# Editing an antibody Fv against the DNAJC21 J domain

The starting design is an antibody Fv whose heavy chain (HC) and light chain (LC) sit across helices and a loop in the J domain of human DnaJ homolog subfamily C member 21 (DNAJC21). All structures and binding outcomes here are computed, with no experiment behind them.

Target sequence: CHYEALGVRRDASEEELKKAYRKLALKWHPDKNLDNAAEAAEQFKLIQAAYDVLSDPQERAWYDNHR

Starting design: VH: EVQLVQSGAEVKKPGSSVKVSCKASGGSFDDYAFSWVRQAPGQGLEWMGGIAPFFGTTNYAQKFQGRVTITADESTSTAYMELSSLRSEDTAVYYCARADSIWLWGFDSWGQGTLVTVSS VL: NFMLTQPHSVSESPGKTVTISCTRSSGNIGIVYVYWYQQRPGSAPTTVIYRDNKRPSGVPDRFSGSIDSSSNSASLTISGLKTEDEADYYCQSYDASTNVLVFGGGTKLTVL

Predicted starting complex, target first:
Amino acid sequence: CHYEALGVRRDASEEELKKAYRKLALKWHPDKNLDNAAEAAEQFKLIQAAYDVLSDPQERAWYDNHR
Amino acid sequence: EVQLVQSGAEVKKPGSSVKVSCKASGGSFDDYAFSWVRQAPGQGLEWMGGIAPFFGTTNYAQKFQGRVTITADESTSTAYMELSSLRSEDTAVYYCARADSIWLWGFDSWGQGTLVTVSS
Amino acid sequence: NFMLTQPHSVSESPGKTVTISCTRSSGNIGIVYVYWYQQRPGSAPTTVIYRDNKRPSGVPDRFSGSIDSSSNSASLTISGLKTEDEADYYCQSYDASTNVLVFGGGTKLTVL
Repeated sequence: CHYEALGVRRDASEEELKKAYRKLALKWHPDKNLDNAAEAAEQFKLIQAAYDVLSDPQERAWYDNHR
Repeated sequence: EVQLVQSGAEVKKPGSSVKVSCKASGGSFDDYAFSWVRQAPGQGLEWMGGIAPFFGTTNYAQKFQGRVTITADESTSTAYMELSSLRSEDTAVYYCARADSIWLWGFDSWGQGTLVTVSS
Repeated sequence: NFMLTQPHSVSESPGKTVTISCTRSSGNIGIVYVYWYQQRPGSAPTTVIYRDNKRPSGVPDRFSGSIDSSSNSASLTISGLKTEDEADYYCQSYDASTNVLVFGGGTKLTVL
């Protein structure tokens, strides 16, 4: 679930989604995770995929209607 | 829809520096990373380095470490690349490219290219 | 760093299918993303595949990308070849251990 990937509720606002994404991007920053680079890359891919869907109003509407 | 518009062609003497600009439109500047990629005549694409404005970090290819400086000005949505101690083998087309995310994975948009000619 | 190896050139007739390989020399290609760029003569590159297998808007669905973990490679497949597909094609990936980008050497596609 994309909402779970970002750690937000289904009713998260656009502002809340952006804040959650940026917080997770900082946590999994590649330069700060050199000792677990593979895991950091996987987590970054997950949060990016979630944000791509949820930050686009049309994609988000489709996703919400097909879960 | 993203557009990346680069500064015009330059002719430089060996030993000098060049600074190429790349103005981005059509998106929030700090939501994306930016890279510089060059192509010498008849050659392939070569990554020089990139900047991730949100993180405030730059990364450089080993070959260019110490000669290249990549910066960004968020207020004008412009990325810059400065290459110093120019040599004739630095003659190339220099492209800016915008990543498809906040980090330097790969690119969804490319600038038109800037020809830099280094001749004595 | 790892290398991405592509064939120097490939050719095929209009209407046929071509596959361009991109093999990573060390480390797991599947941990990070692979991108594919098309460059026609005299032009800037354009992105035809991003994040392994996705197409940007405006790229025909006859372009596809895939990852094969067993051979540690990525592939660009172009079906229904058209003369306008004649171009150089580059794969690109990311080195997570050093946080740099790596391009393949490029493949010249000729449509005969």

Numbering is sequential along each chain and follows no antibody scheme. Binder residues carry HC or LC, and residues without a prefix are the target's.

HC D30 forms a salt bridge with R22, and HC D31 pairs with both K18 and R22. HC F54 and HC F55 together cover R22, A25, L26 and H29. In CDR-H3, HC I102, HC W103 and HC W105 gather around F44. CDR-L1 holds K45, while LC R51 pairs with D52.

## HC A52I and HC A99D

Neither alanine, in CDR-H2 and CDR-H3 respectively, keeps a steady contact with the target. Against the starting design, which is the first incumbent, this mutant loses on predicted binding and is dropped.

HC I52 reaches H29, but HC W105 leaves A41 and LC N99 loses its hydrogen bond to target D31. HC D99 finds no target partner, so its charge may unsettle the base of CDR-H3.

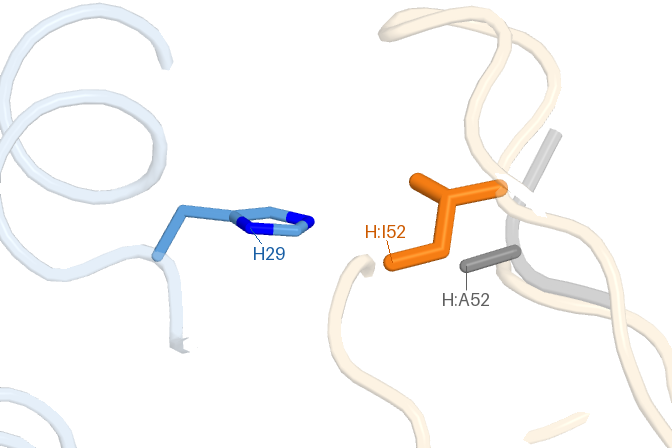
HC A52I beside H29, with the old side chain gray, the new one orange and the target blue. Here and below, any dashes link polar atoms that lie close in one sampled model; some don't hold up in repeat predictions, and the text doesn't count them.

## LC I31T

LC I31 in CDR-L1 rests on A38, and its backbone hydrogen-bonds to K45. Following the edit, the complex shows essentially unchanged predicted binding, so the incumbent stays.

Threonine only grazes A41, E42 and K45. The contacts do not explain why this looser fit costs so little.

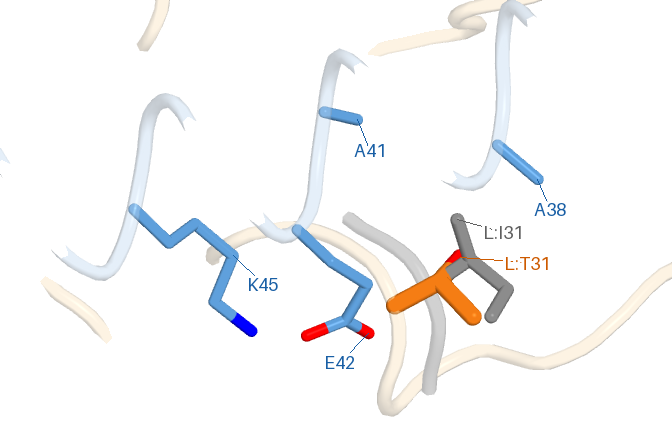
LC I31T with A38, A41, E42 and K45.

## HC I102L

HC I102 lies against Y21 and F44. The mutant is classed as affinity-neutral in the prediction and is not kept.

Leucine holds Y21 but gives up F44, and HC W103 leaves H29. New packing of LC I31 on E42 and LC A96 on A37 may compensate.

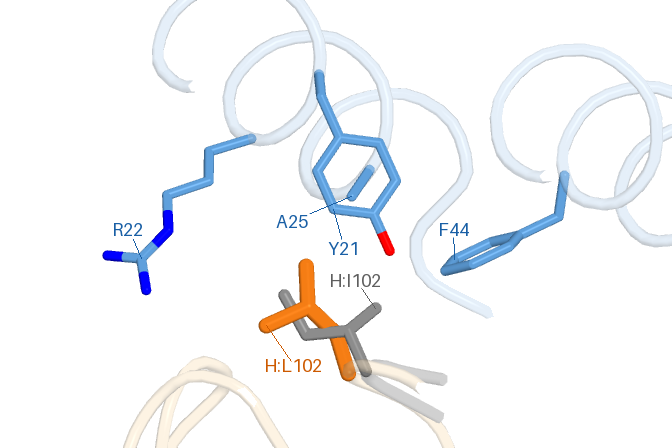
HC I102L with Y21, R22, A25 and F44.

## LC I31S and LC N99E

LC I31 contacts A38 and K45, and LC N99 in CDR-L3 hydrogen-bonds to target D31. The mutant is predicted to bind less well than the incumbent and is set aside.

Serine merely brushes A41 and K45, and HC I102 loses Y21 and F44. Glutamate touches P30 and bonds to the backbone of target D31, but sits near that residue's negative charge. Repulsion plausibly contributes.

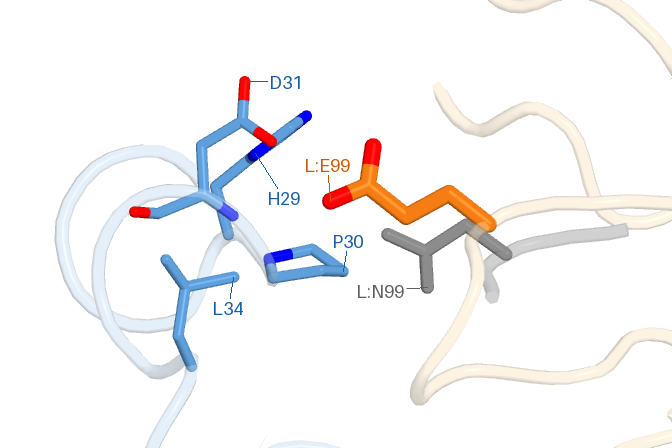
LC N99E with target H29, P30, D31 and L34.

## HC F55L and LC A96V

HC F55 in CDR-H2 covers A25, L26 and H29, while LC A96 in CDR-L3 skims L34 and A37. With both edits, the complex shows improved predicted binding, and this mutant becomes the incumbent.

Leucine keeps the ring's partners, valine settles on A37, and HC T57 gains H29. Added nonpolar contact may help, though neither edit can be credited alone.

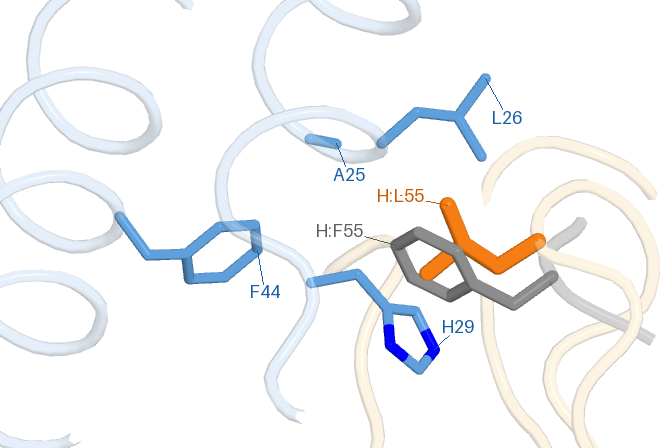
HC F55L with A25, L26, H29 and F44.

## LC V96A and LC N99G

LC V96 rests on A37, and LC N99 now touches P30 as well as bonding to target D31. The predicted classification is affinity-neutral, and the incumbent stands.

Alanine only grazes the target and glycine has no lasting contact. LC Y94 picks up P30, however, and HC W103 gains W28 and the A25 backbone, perhaps offsetting the losses.

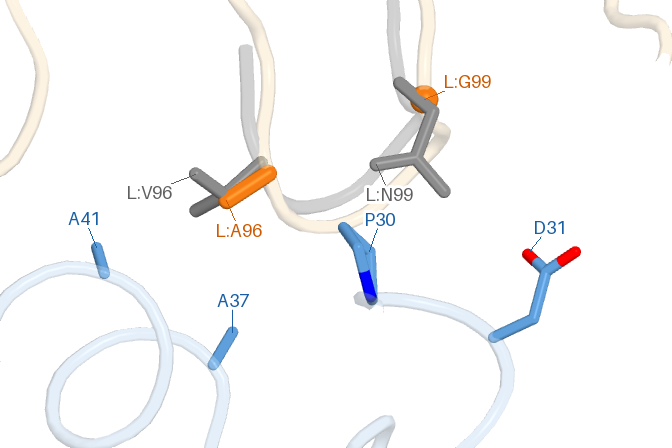
LC V96A and LC N99G with target P30, D31, A37 and A41.

## HC W103L and LC N99G

HC W103 spans H29, P30 and F44, and LC N99 meets target P30 and D31. Against the incumbent, the mutant roughly ties on predicted binding and is not carried forward.

Leucine retains only F44, and glycine is out of contact. The tie suggests that the large indole ring is dispensable here.

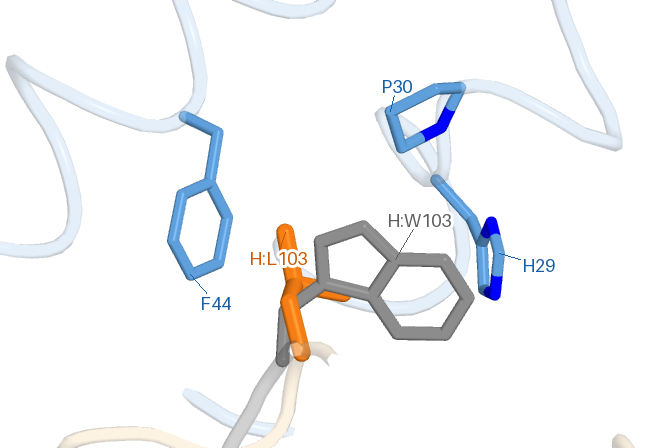
HC W103L with H29, P30 and F44.

## HC T57A and LC V32Y

HC T57 leans on H29, while LC V32 only just reaches A41 and K45. After these edits, modelled binding is about the same, leaving the incumbent in place.

Alanine lets go of H29 and tyrosine packs against A41. The changes may cancel, or both may matter little.

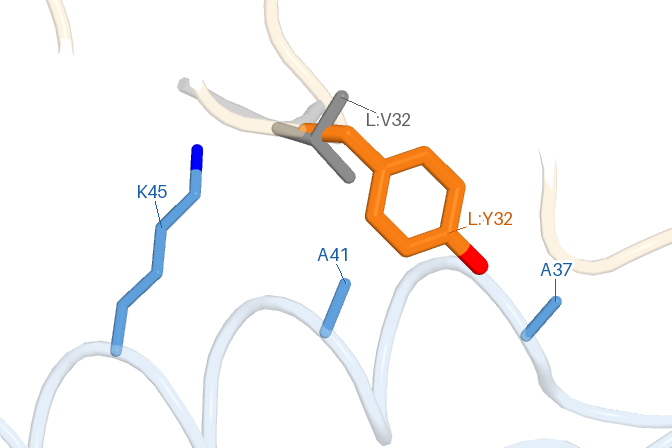
LC V32Y with A37, A41 and K45.

## HC W105L and LC R51N

HC W105 lies across A41, F44 and K45. LC R51 in CDR-L2 touches Q48 and forms a salt bridge with D52. The mutant is predicted to be strongly affinity-reducing and is discarded.

Leucine reaches only F44, and the short, neutral asparagine scarcely meets D52. Losing both broad helix coverage and a charge pair probably explains the drop, in unknown proportions.

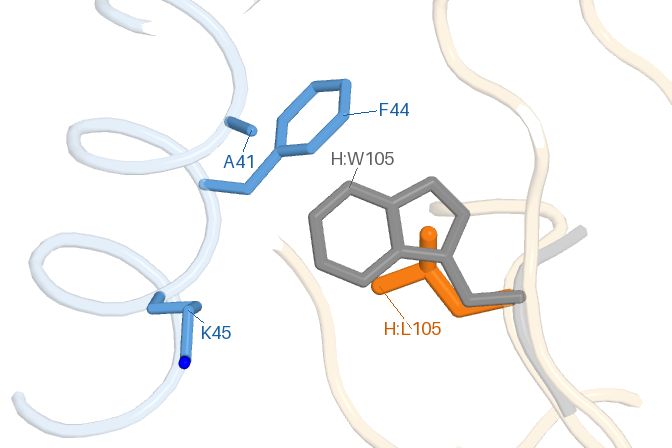
HC W105L with A41, F44 and K45.

## HC W103H and LC I31Q

HC W103 contacts H29, P30 and F44, and LC I31 contacts A38 and K45. The mutant is expected to lose to the incumbent on binding, so neither edit stays.

Histidine keeps the tryptophan's partners and adds packing and a backbone hydrogen bond at A25. Glutamine retains A38, but the bond to K45 disappears, and CDR-H2 loses packing on R22, A25 and H29. These shifts may outweigh the new polar contacts.

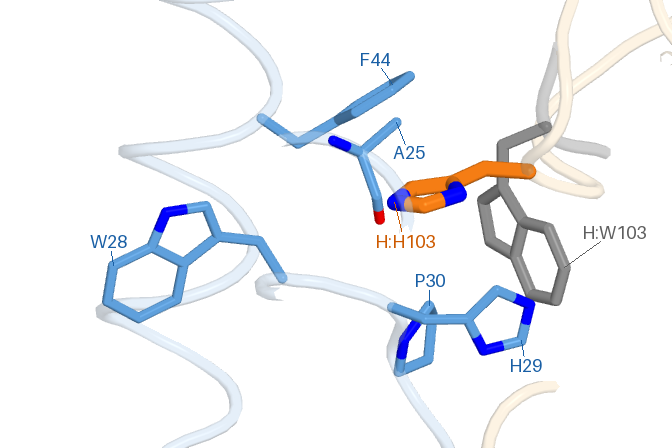
HC W103H with A25, W28, H29, P30 and F44.

## LC G30E and LC Y33K

Both original residues hold K45, LC G30 through a backbone hydrogen bond and LC Y33 through packing. Following the edits, the complex shows severely impaired predicted binding, and the incumbent is retained.

The mutant cannot be placed reliably on the target, so its contacts are unknown. A lysine beside K45 could be repelled, and replacing glycine could strain the loop, but both ideas are conjecture.

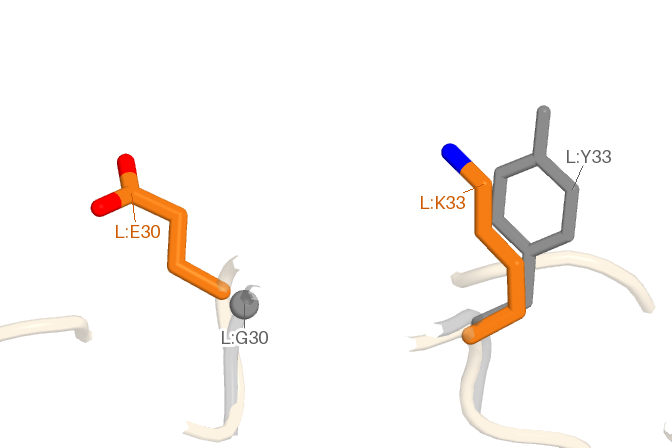
LC G30E and LC Y33K, with the previous binder overlaid on the mutant's pose.

## HC L55F and HC W103L

HC L55 covers A25, L26 and H29, and HC W103 covers H29, P30 and F44. The computed classification is slightly affinity-enhancing, which makes this mutant the incumbent.

The restored phenylalanine keeps the same partners, while HC L103 holds P30 and F44 and releases H29. A compact aliphatic group may suit this nonpolar patch. Still, HC W103L only tied when paired with LC N99G, so the small gain belongs to the combination.

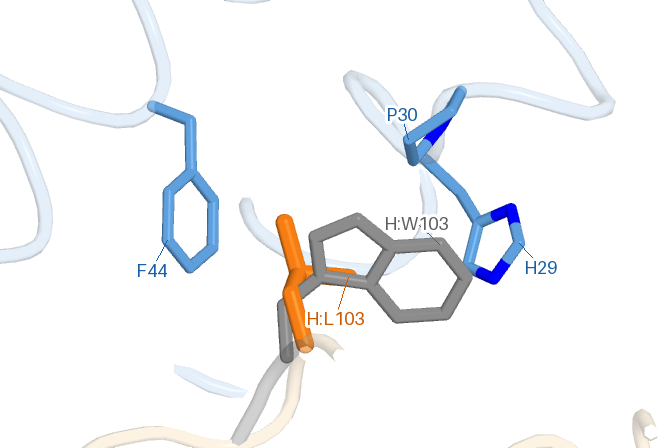
HC W103L with H29, P30 and F44.

## LC Y33L and LC V96A

LC Y33 lies against K45, and LC V96 against A37. Against the incumbent, this mutant wins on predicted binding, and both edits are carried forward.

Leucine still packs against K45, while alanine makes only glancing contact. HC S101 gains a hydrogen bond to Q48, and HC W105 trades A41 for Q48. The smaller side chains may let CDR-H3 seat better on this helix.

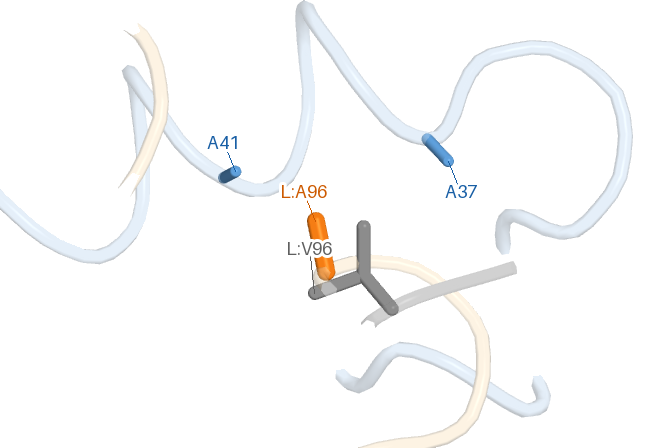
LC V96A with A37 and A41.

## HC L103I

HC L103 sits on P30 and F44. After this single edit, the complex shows improved computed binding, and the mutant takes over as incumbent.

Isoleucine touches the same residues, while LC N99 regains P30 and HC F54 leaves L26. Because size and hydrophobicity hardly change, the gain probably comes from shape, with branching nearer the backbone fitting this patch better.

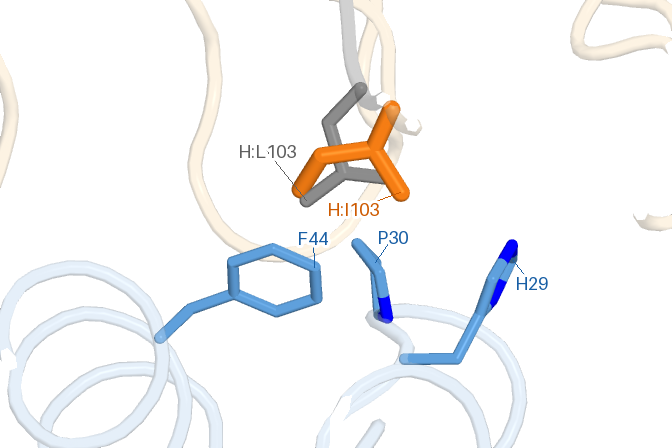
HC L103I with H29, P30 and F44.

## HC I102V and LC I31S

HC I102 packs against Y21 and F44, and its backbone bonds to Y21. LC I31 holds A38 and K45. The prediction classes the mutant as strongly affinity-reducing, and it is dropped.

Valine keeps only the packing on Y21, and serine just skims A41 and K45. Trimming both isoleucines may loosen CDR-H3 and CDR-L1 together, since each loses its backbone hydrogen bond.

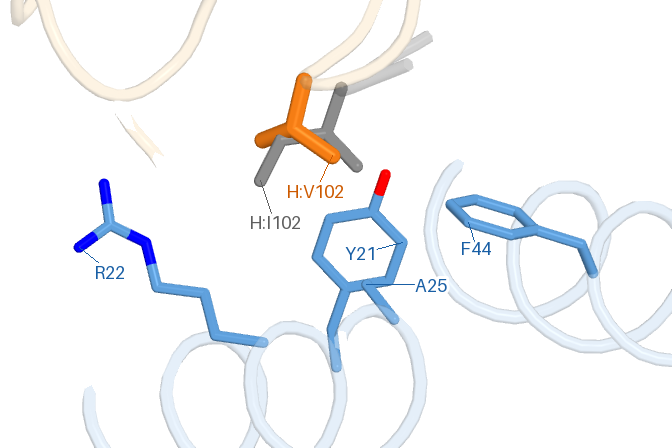
HC I102V with Y21, R22, A25 and F44.

## HC D100Y and LC N99Y

HC D100 lightly touches Q48, and LC N99 rests on P30. The incumbent beats this mutant on predicted binding and remains in place.

The tyrosines reach no new partners, while HC I103 loses P30 and LC I31 loses its bond to K45. The added bulk may push neighbouring residues out of position.

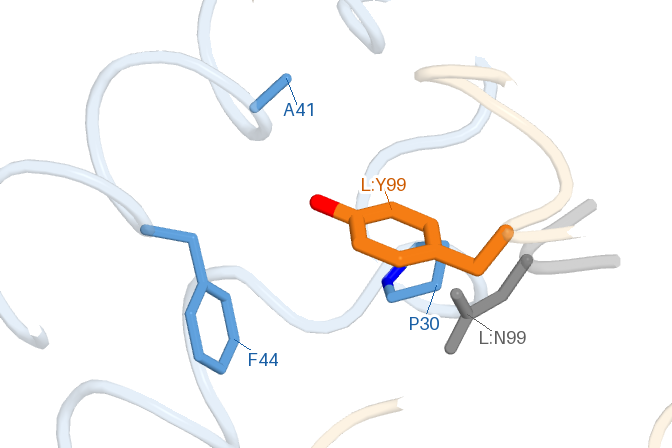
LC N99Y with P30, A41 and F44.

## HC I102L and HC W105Q

HC I102 engages Y21 and F44, and HC W105 stretches over F44, K45 and Q48. With these edits, modelled binding is greatly impaired, and neither is kept.

Leucine holds only Y21, and glutamine hardly reaches F44. HC I102L alone was neutral in the starting design, so losing the tryptophan's broad surface is the likelier cause, although the background has since changed.

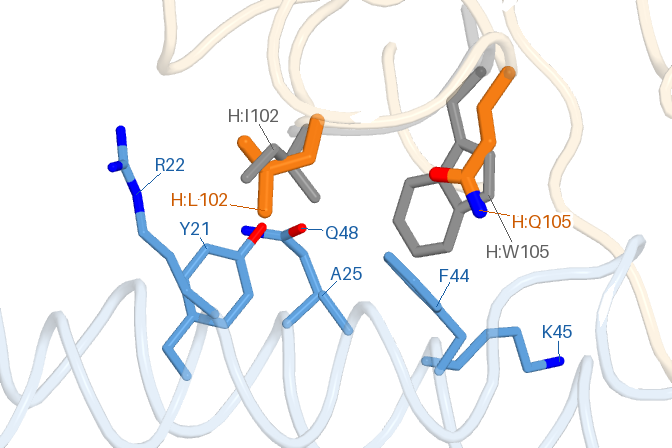
HC I102L and HC W105Q with Y21, R22, A25, F44, K45 and Q48.

## HC T57Y and LC G30I

HC T57 now only brushes target H29 and D31, and the LC G30 backbone bonds to K45. The mutant is expected to be affinity-reducing and is set aside.

Tyrosine packs against target H29 and D31, the K45 bond survives, and CDR-H1 gains polar contacts with K18 and R22. Only LC N99 loses its hold, on P30, so the contacts do not readily explain the result.

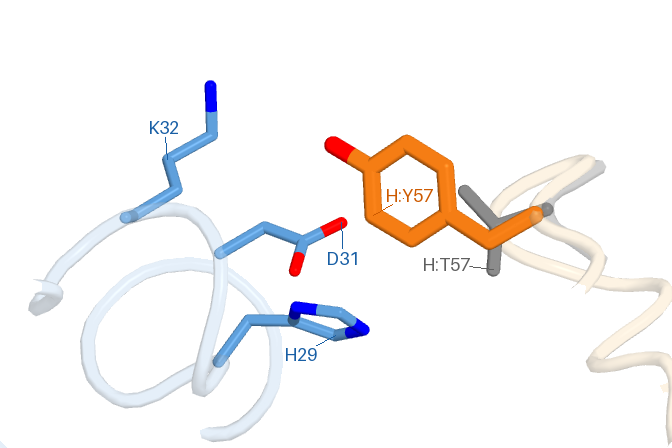
HC T57Y with target H29, D31 and K32.

## LC V32Y and LC L33D

LC V32 grazes K45, and LC L33 packs against it. Compared with the incumbent, the mutant loses on computed binding and is not adopted.

Tyrosine reaches A41 and aspartate forms a salt bridge with K45, but HC S101 and HC W105 leave Q48, and HC I103 leaves P30. LC V32Y was tolerated in an earlier pair, which casts suspicion on the aspartate. Its salt bridge may not repay the cost of stripping water from the charges and giving up nonpolar packing.

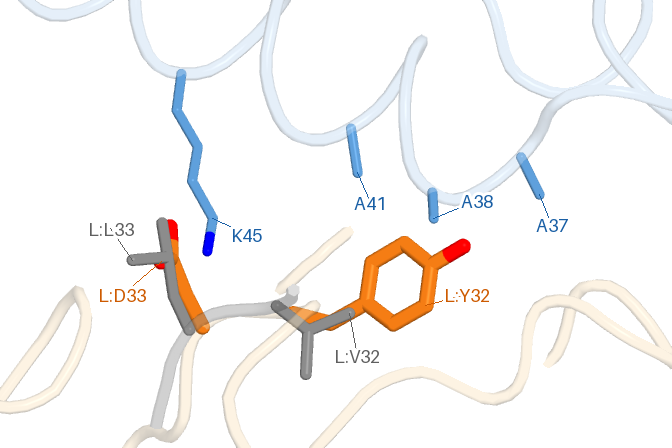
LC V32Y and LC L33D with A37, A38, A41 and K45.

## The final design

The best design overall is the incumbent produced by HC L103I. With the edits at HC 55 and LC 96 reversed along the way, it differs from the start only by HC W103I and LC Y33L. It is predicted to bind far better than the starting design, and its interface is modelled with confidence.

Final design: VH: EVQLVQSGAEVKKPGSSVKVSCKASGGSFDDYAFSWVRQAPGQGLEWMGGIAPFFGTTNYAQKFQGRVTITADESTSTAYMELSSLRSEDTAVYYCARADSIILWGFDSWGQGTLVTVSS VL: NFMLTQPHSVSESPGKTVTISCTRSSGNIGIVLVYWYQQRPGSAPTTVIYRDNKRPSGVPDRFSGSIDSSSNSASLTISGLKTEDEADYYCQSYDASTNVLVFGGGTKLTVL

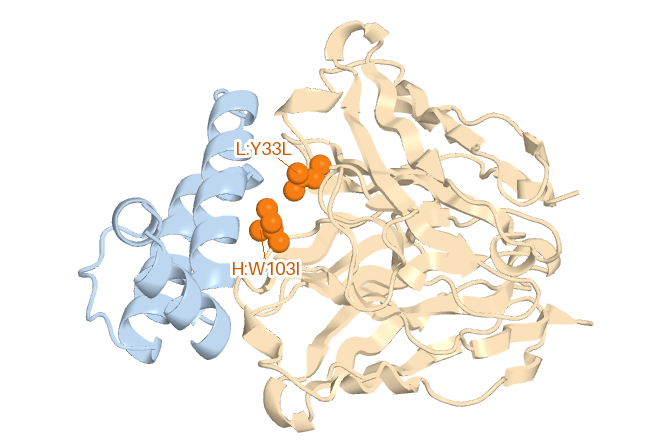
The final complex, with the target pale blue, the binder pale orange and the side chains that differ from the start as orange spheres.

## What this target wants from a binder

The predictions favor a hydrophobic CDR-H3 centred on F44. That means isoleucine at HC 102 against Y21, isoleucine at HC 103 against P30, and tryptophan at HC 105 reaching K45 and Q48, with HC S101 hydrogen-bonding to Q48. HC 55 covers A25, L26 and H29 as either phenylalanine or leucine.

Around K45, the favored design uses leucine at LC 33 and backbone hydrogen bonds from LC G30 and LC I31. It also keeps complementary charges, with HC D31 facing K18 and R22 and LC R51 facing D52, although neither is tested in isolation.

The predictions disfavor replacing HC W105 with a smaller residue, shrinking HC I102 and LC I31 together, putting a charge at LC 33, or placing an acid beside target D31. These warnings come from paired edits, so blame on any one position is tentative. Extra bulk and extra contacts bring no reliable gain, and both lasting edits exchange an aromatic ring for a smaller aliphatic side chain.